Designing a nanobody against a DUF7448 protein

The target was a DUF7448 domain-containing protein from Micrococcales, with this sequence: MSAGVERIEASDGYYYEDGPSLSQSDQSEIGNLLIGKSVTKVADDHLLLSDGTLVKLVGNDGGCACSAGCYDLTELNGTENVITNVEFEDKPGSDYADDWHDGYYKIFVLAGDQRINLATFEGSDGNGYYGTGYWILVRKPEVS

The binder was a nanobody that began as: EVQLVESGGGLVQAGGSLRLSCVASGITIKDDHMAWYRQPPGNERDWVATIVDDKTYYADSVKGRFTVSRDNAKNTLYLQMNSLEPEDTATYYCWDHEEEIWGQGTLVTVSS

Predicted structure:
Amino acid sequence: MSAGVERIEASDGYYYEDGPSLSQSDQSEIGNLLIGKSVTKVADDHLLLSDGTLVKLVGNDGGCACSAGCYDLTELNGTENVITNVEFEDKPGSDYADDWHDGYYKIFVLAGDQRINLATFEGSDGNGYYGTGYWILVRKPEVS
Amino acid sequence: EVQLVESGGGLVQAGGSLRLSCVASGITIKDDHMAWYRQPPGNERDWVATIVDDKTYYADSVKGRFTVSRDNAKNTLYLQMNSLEPEDTATYYCWDHEEEIWGQGTLVTVSS
């Protein structure tokens, strides 16, 4: 599995230096990150949580490996209500041809009386060795 | 220049109360995502409370004892701290998410 996620600057200027990176296999940790929080800002590729945590969401592109999978972030949403649970709907693609197959990873949150699609990544695992799933980068306000 | 200035810290006995103020200049904080953080001696800066519009959020350790509020006419963020415990001893900082700035901090010391 490709896991080496470099530091990534948020598109609106937020920066986290020392946060963990999580993947689609870290469902418990993603739950801990979100439960008890609200989303106070939604940007193109990140969320700001009520506790000041910035959460950047990145599809895994597998690098330059041949037949590697690739996923792109296609949905990112929020809720002003407190998140009480997190659910995952992972249906990765398995297309081994050059054309991308319909596969996805989805993160839903329960908040208030609603089930909200917090994030959707669309793509394919390719041959399943690299480029599967997604990364979540966690950042806090930089102390200077 | 944009600036946040905290005040109201001091020495207080356990069980006591303090009200912290964070006065903003160079910006209007009315609709900003504002927060209080605290840094206990020798430790990392921890989130305490957030206010966005009319909604407030609190860390579990202060819920029920602390209240964050905002007076838009005075361009000031407040933190009312009740039932203070020695574990609340820290330097308290004001943060504005839109401007990405901290105040200088105000020290709160809670003695037993």
């Amino acid at each position: 599995m490709s896991a080496g996620v470099e530091r990534i600057e948020a598109s609106d200027g937020y920066y986290y230096e020392d946060g963990p990176s999580l993947s689609q296999s870290d469902q418990s940790e993603i739950g801990n990150l979100l439960i008890g929080k609200s989303v106070t800002k939604v940007a193109d590729d990140h969320l700001l949580l009520s506790d000041g945590t910035l959460v950047k969401l990145v599809g895994n592109d597998g690098g330059c490996a041949c037949s590697a999978g690739c996923y792109d972030l296609t949905e990112l949403n929020g809720t002003e209500n407190v998140i009480t649970n997190v659910e995952f709907e992972d249906k990765p693609g398995s297309d081994y041809a050059d054309d991308w197959h319909d596969g996805y990873y989805k993160i839903f949150v329960l908040a208030g009386d609603q089930r909200i699609n917090l994030a959707t990544f669309e793509g394919s695992d390719g041959n399943g060795y690299y480029g599967t799933g997604y990364w979540i980068l966690v950042r806090k306000p930089e102390v200077s | 220049e944009v600036q946040l200035v905290e005040s109201g810290g001091g020495l207080v006995q356990a069980g006591g109360s303090l009200r912290l103020s964070c006065v903003a200049s160079g910006i209007t904080i009315k609709d900003d995502h504002m927060a209080w953080y605290r840094q206990p001696p020798g430790n990392e800066r921890d989130w305490v409370a957030t206010i966005v519009d009319d909604k407030t959020y609190y860390a579990d350790s202060v819920k029920g004892r602390f209240t964050v509020s905002r007076d838009n006419a005075k361009n000031t963020l407040y933190l009312q701290m009740n039932s203070l415990e020695p574990e609340d001893t820290a330097t308290y900082y004001c943060w504005d998410h839109e401007e990405e700035i901290w105040g200088q901090g105000t020290l709160v010391t809670v003695s037993s």

Numbering runs sequentially along each chain and follows no antibody scheme. The target site included strand residues T40, L48, G52 and L54, and loop residues K37, S38, S50, D51, E80 and P141 to V143. All structures and outcomes were computed, and none was checked by experiment.

Each design was made from, and compared with, the best so far, called the reference. The first reference was the starting nanobody, which could not be placed reliably on the target.

After K55R in CDR2 and E100H in CDR3, the binder showed a gain in predicted affinity and became the reference. It now had a defined position, with R55 forming a salt bridge to target E80 and H100 resting against target Y14 and Y16. A histidine ring plausibly suited those tyrosines better than a carboxylate, but neither replacement could be credited alone.

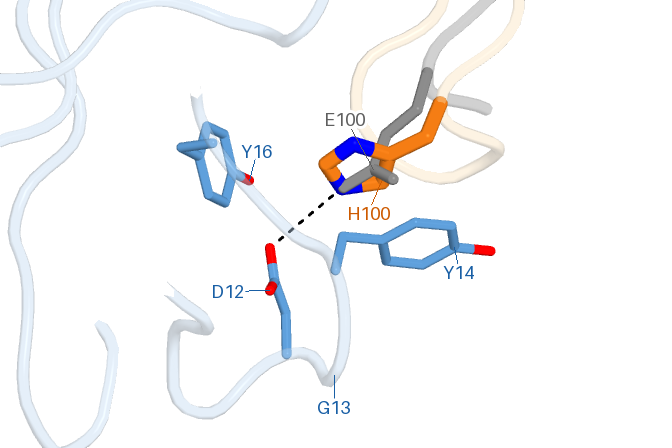
E100H is shown near target Y14 and Y16, with the old side chain gray, the new one orange and target residues blue. Only one of the repeated predictions is pictured each time, with dashes for its possible hydrogen bonds; the text follows the consensus of the predictions, so the two can differ.

The design with R55W and E99D was predicted to be strongly detrimental, and no dependable binding position remained. Tryptophan could not reproduce the salt bridge from R55 to target E80. That seemed the likelier cause, since E99 in CDR3 had only grazed target Y14.

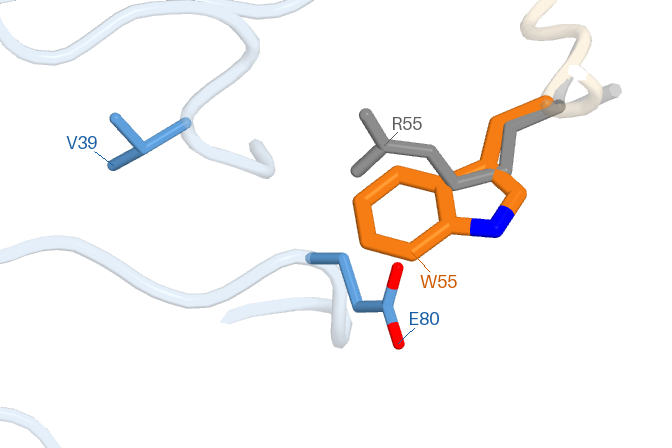
R55W is laid onto the earlier design's pose beside target V39 and E80.

When H33F was introduced into CDR1, predicted binding improved, and this design became the reference. Histidine had touched target T40 and L48; phenylalanine kept both and also reached S50 and G52. Binder framework residue Y37 gained a hydrogen bond to the backbone of target D51. The larger, nonpolar ring probably covered the leucine and the threonine methyl group better, without burying polar atoms.

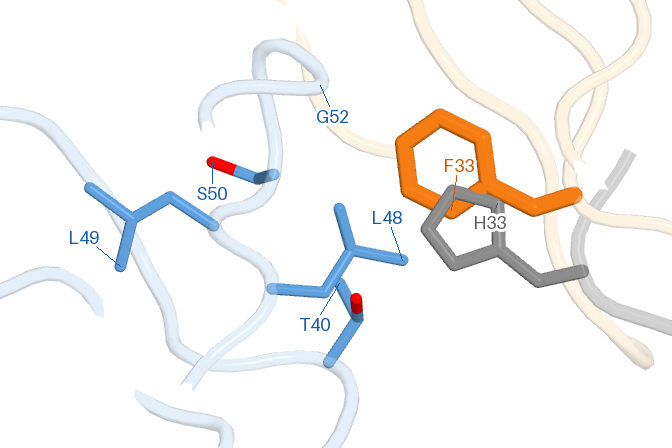
H33F is shown among target T40, L48, S50 and G52.

Carrying F33Y, the binder was expected to attach far less firmly. One added hydroxyl, on the ring that had covered target T40, L48, S50 and G52, left the complex without a settled arrangement. The patch may have offered that group neither room nor a hydrogen-bond partner.

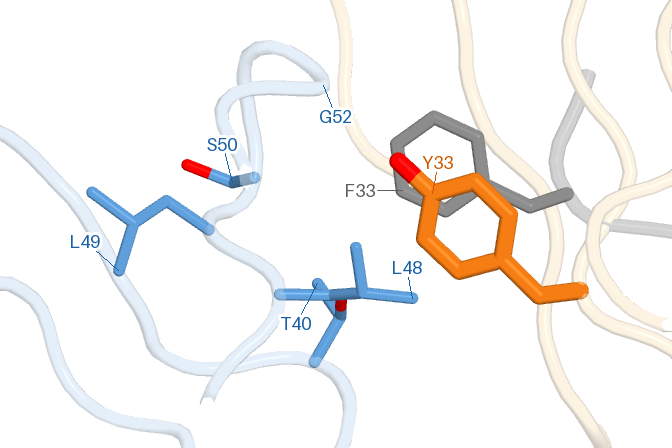
F33Y is shown among target T40, L48, S50 and G52.

With R55H and Y57S in place in CDR2, predicted binding fell sharply and the binder's position became uncertain. Histidine, shorter and mostly neutral, was probably a poor substitute in the salt bridge to target E80. Serine also removed the ring that had lain across target S38, T40 and S50. Either loss could have been responsible.

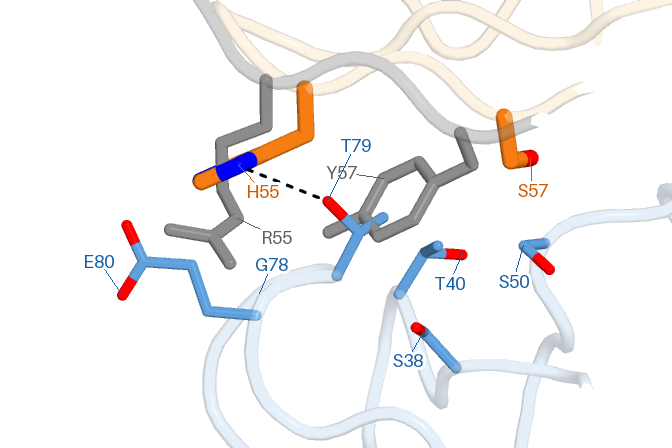
Y57S and R55H are shown with target S38, T40, S50 and E80.

The binder was next modified through Y57N alone, and its computed affinity dropped steeply, leaving no credible placement. This isolated the importance of binder Y57. Asparagine can form hydrogen bonds, but presumably lacked the broad face needed to span target S38, T40 and S50.

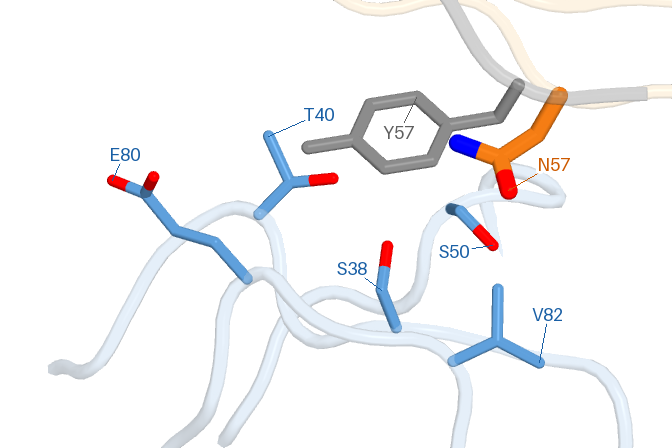
Y57N is shown with target S38, T40 and S50.

After V52P and Y57E, the binder showed a large loss in predicted affinity and could not be positioned reliably. Both original CDR2 residues had touched target T40. Proline may have distorted the backbone, while glutamate put a charge where the ring had met uncharged side chains.

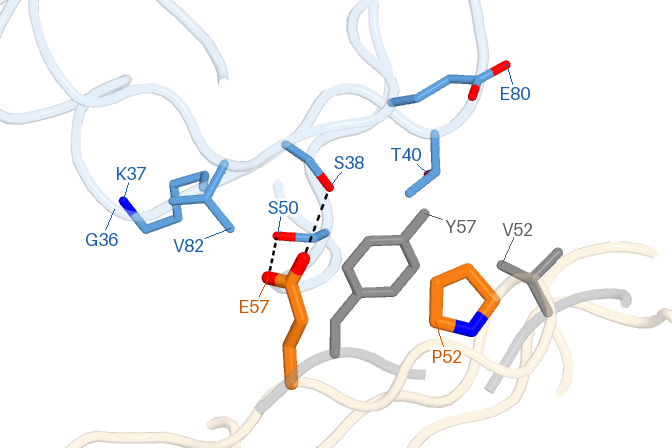
Y57E and V52P are shown near target S38, T40 and S50.

For F33L with H100F, the computed verdict was strongly unfavorable, with no clear bound arrangement. Leucine kept position 33 nonpolar but lacked the flat face that had met target T40 through G52 at the central patch, hinting that shape mattered. The accompanying change to H100, which had touched target Y14, prevented a firm assignment.

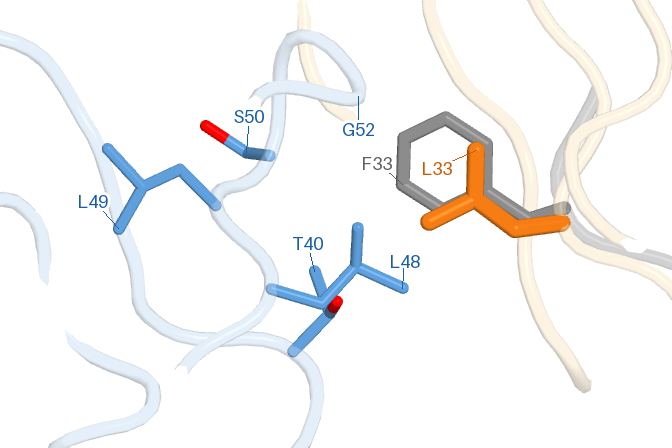
F33L is shown among target T40, L48, S50 and G52.

When Y57R and H100V were introduced, modelled binding weakened greatly and the placement was lost. Flexible, charged arginine replaced the ring over target S38, T40 and S50, and valine replaced the ring against target Y14. Neither seemed likely to reproduce those flat contacts.

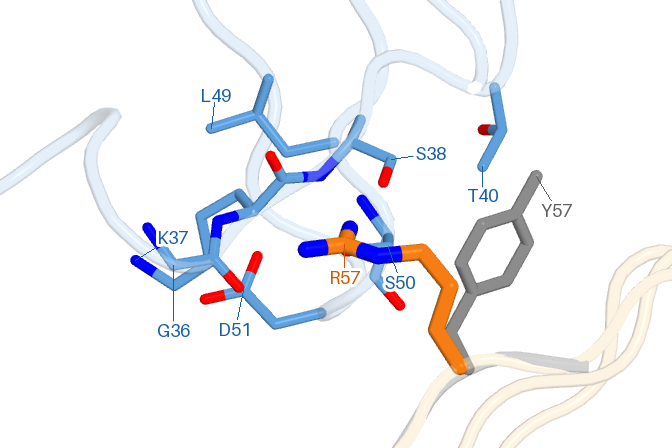
Y57R is laid onto the earlier design's pose near target S38, T40 and S50.

Carrying Y57A and H97Y, the binder was predicted to hold much less firmly, in no definite orientation. Alanine removed most of the side chain that had met target S38, T40 and S50. That alone might have sufficed, so the effect of enlarging H97, a CDR3 contact with target L48, stayed unknown.

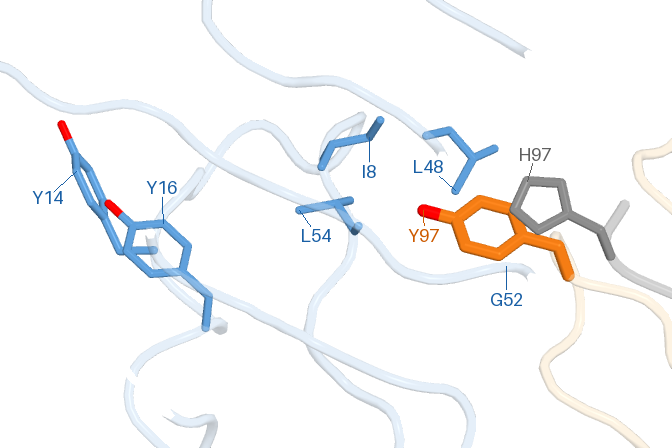
H97Y is shown near target Y14, Y16, L48 and L54.

With F33M and Y57F in place, expected binding fell heavily and no trustworthy complex emerged. Both positions had touched target T40 and S50. Methionine traded a rigid ring for a flexible chain, whereas phenylalanine removed only a hydroxyl. The pairing left open whether that hydroxyl mattered.

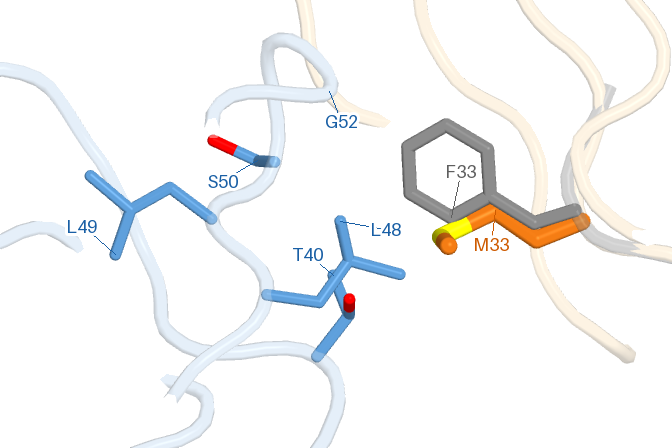
F33M is laid onto the earlier design's pose among target T40, L48, S50 and G52.

Modified through R55K and H97V, the binder lost much of its predicted affinity, along with its defined position. Lysine retained a positive charge for target E80, so suspicion fell more on valine, which may have been too short to replace H97 against target L48.

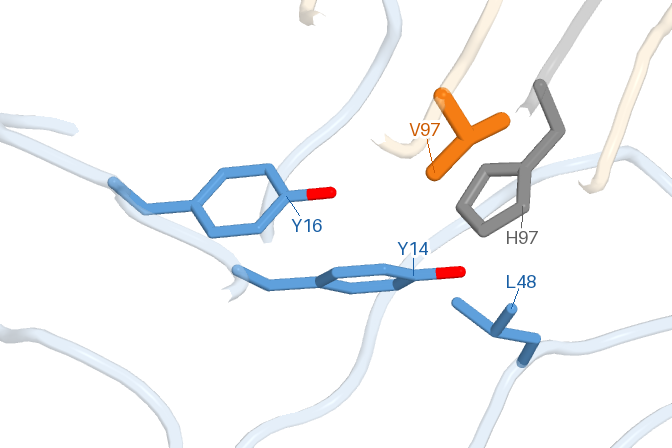
H97V is shown near target Y14, Y16 and L48.

After W95V and H100Y in CDR3, computed affinity was far below that of the reference, and the binding geometry was unresolved. W95 had leaned on target P141, and valine probably could not match the fit of an aromatic ring against proline. A bulkier ring at binder position 100, beside target Y14, may also have contributed.

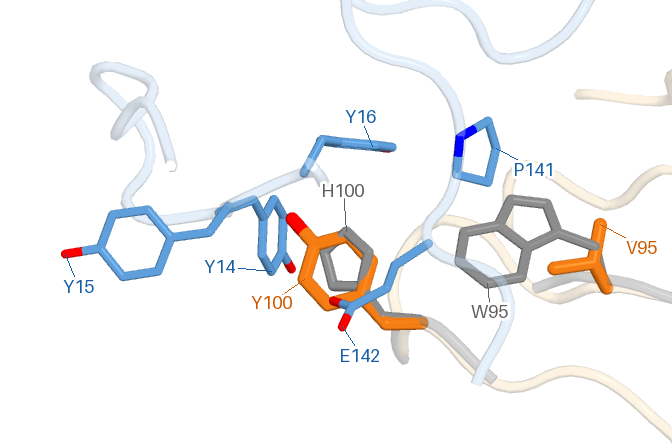
H100Y and W95V are laid onto the earlier design's pose near target Y14, Y16 and P141.

The design with T28N and R55K was predicted to be beneficial and became the reference. The restored lysine kept the salt bridge to target E80 and also nestled against that residue. Position 28 in CDR1 made no lasting target contact before or after, so contacts could not explain any part it played. The result strengthened the earlier suspicion of H97V, and suggested that arginine had not been essential to the first gain.

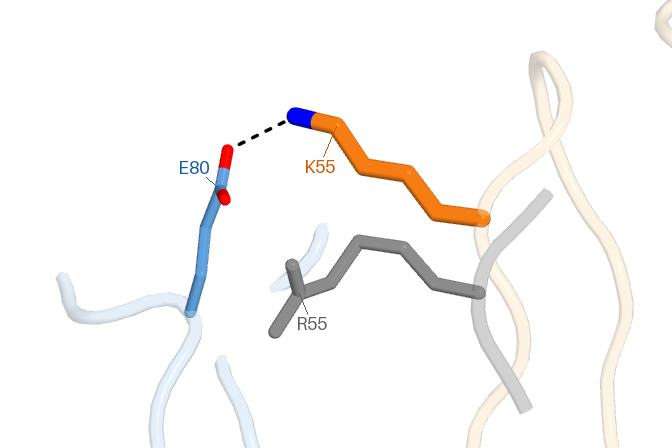
R55K is shown beside target E80.

When T50G and Y57K were introduced into CDR2, predicted binding was severely weakened, with no convincing placement. Binder T50 had formed a hydrogen bond to the backbone of target S50, and glycine may have cost that bond and loosened the chain. Lysine also removed the ring spanning target S38, T40 and S50.

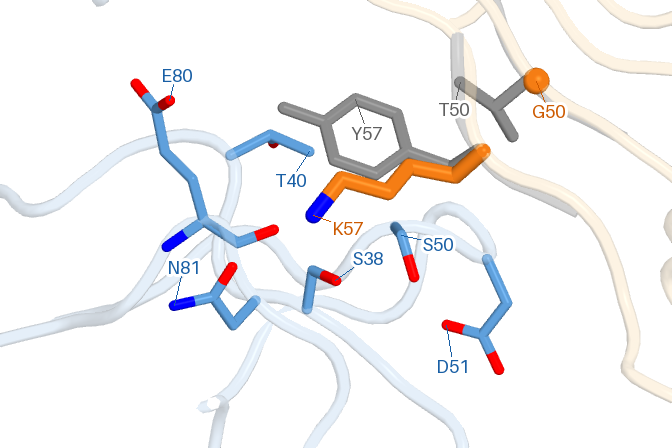
Y57K and T50G are laid onto the earlier design's pose near target S38, T40 and S50.

Carrying F33Y and V52I, the binder was expected to attach far more weakly, and its position was again uncertain. F33Y had already been damaging alone and probably explained much of this loss. Isoleucine added bulk where V52 had touched target T40, but provided no rescue.

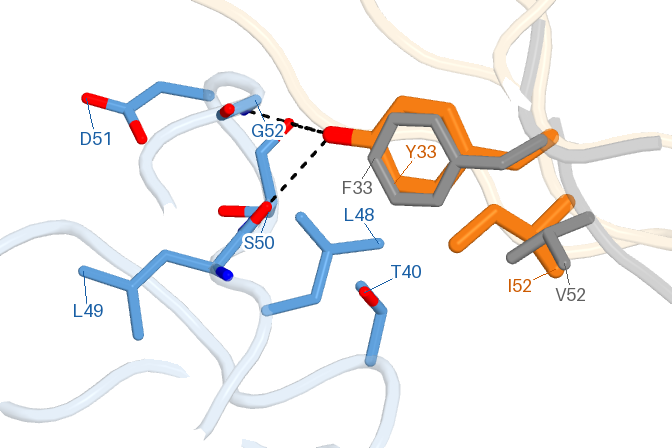
F33Y and V52I are shown among target T40, L48, S50 and G52.

The best design overall carried T28N, H33F and E100H, with position 55 back at lysine. It was predicted to bind far better than the start, although confidence in its interface was only moderate. Its sequence was: EVQLVESGGGLVQAGGSLRLSCVASGINIKDDFMAWYRQPPGNERDWVATIVDDKTYYADSVKGRFTVSRDNAKNTLYLQMNSLEPEDTATYYCWDHEEHIWGQGTLVTVSS

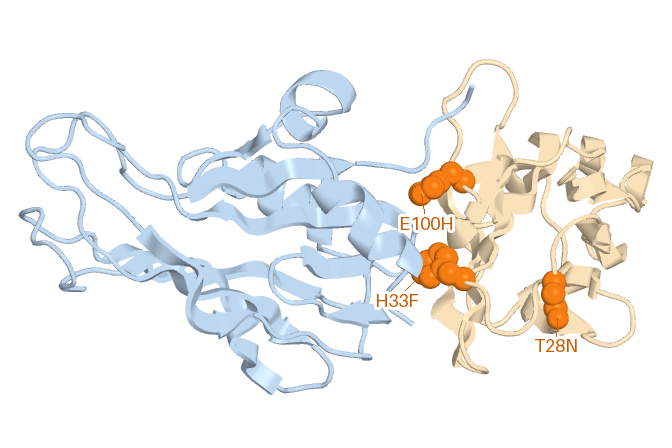
The whole final complex is shown with the target pale blue, the binder pale orange and side chains that differ from the start as orange spheres.

The predictions favored a binder that laid aromatic rings around target T40, L48 and S50. The clearest evidence, from single replacements, supported phenylalanine at binder position 33 and tyrosine at 57. Nearby, binder V52 touched target T40, H97 met target L48 and L54, and lysine or arginine at 55 paired with target E80. Binder H100 had touched target Y14 earlier but was not among the final contacts, so its role remained uncertain.

Other unchanged residues completed the modelled interface. Binder W47 and T50 hydrogen-bonded to the backbone of target S50, Y37 to that of D51, and W102 to that of E142. Binder Y37, W95 and W102 gathered around target P141, while R45 touched target V143.

The predictions therefore favored keeping these rings, the backbone hydrogen bonds and the positive charge facing target E80. They argued against adding a hydroxyl at binder position 33 or losing the ring at 57 and, less certainly because the replacements came in pairs, against nonaromatic residues at 33 or smaller ones at 50, 95 and 97.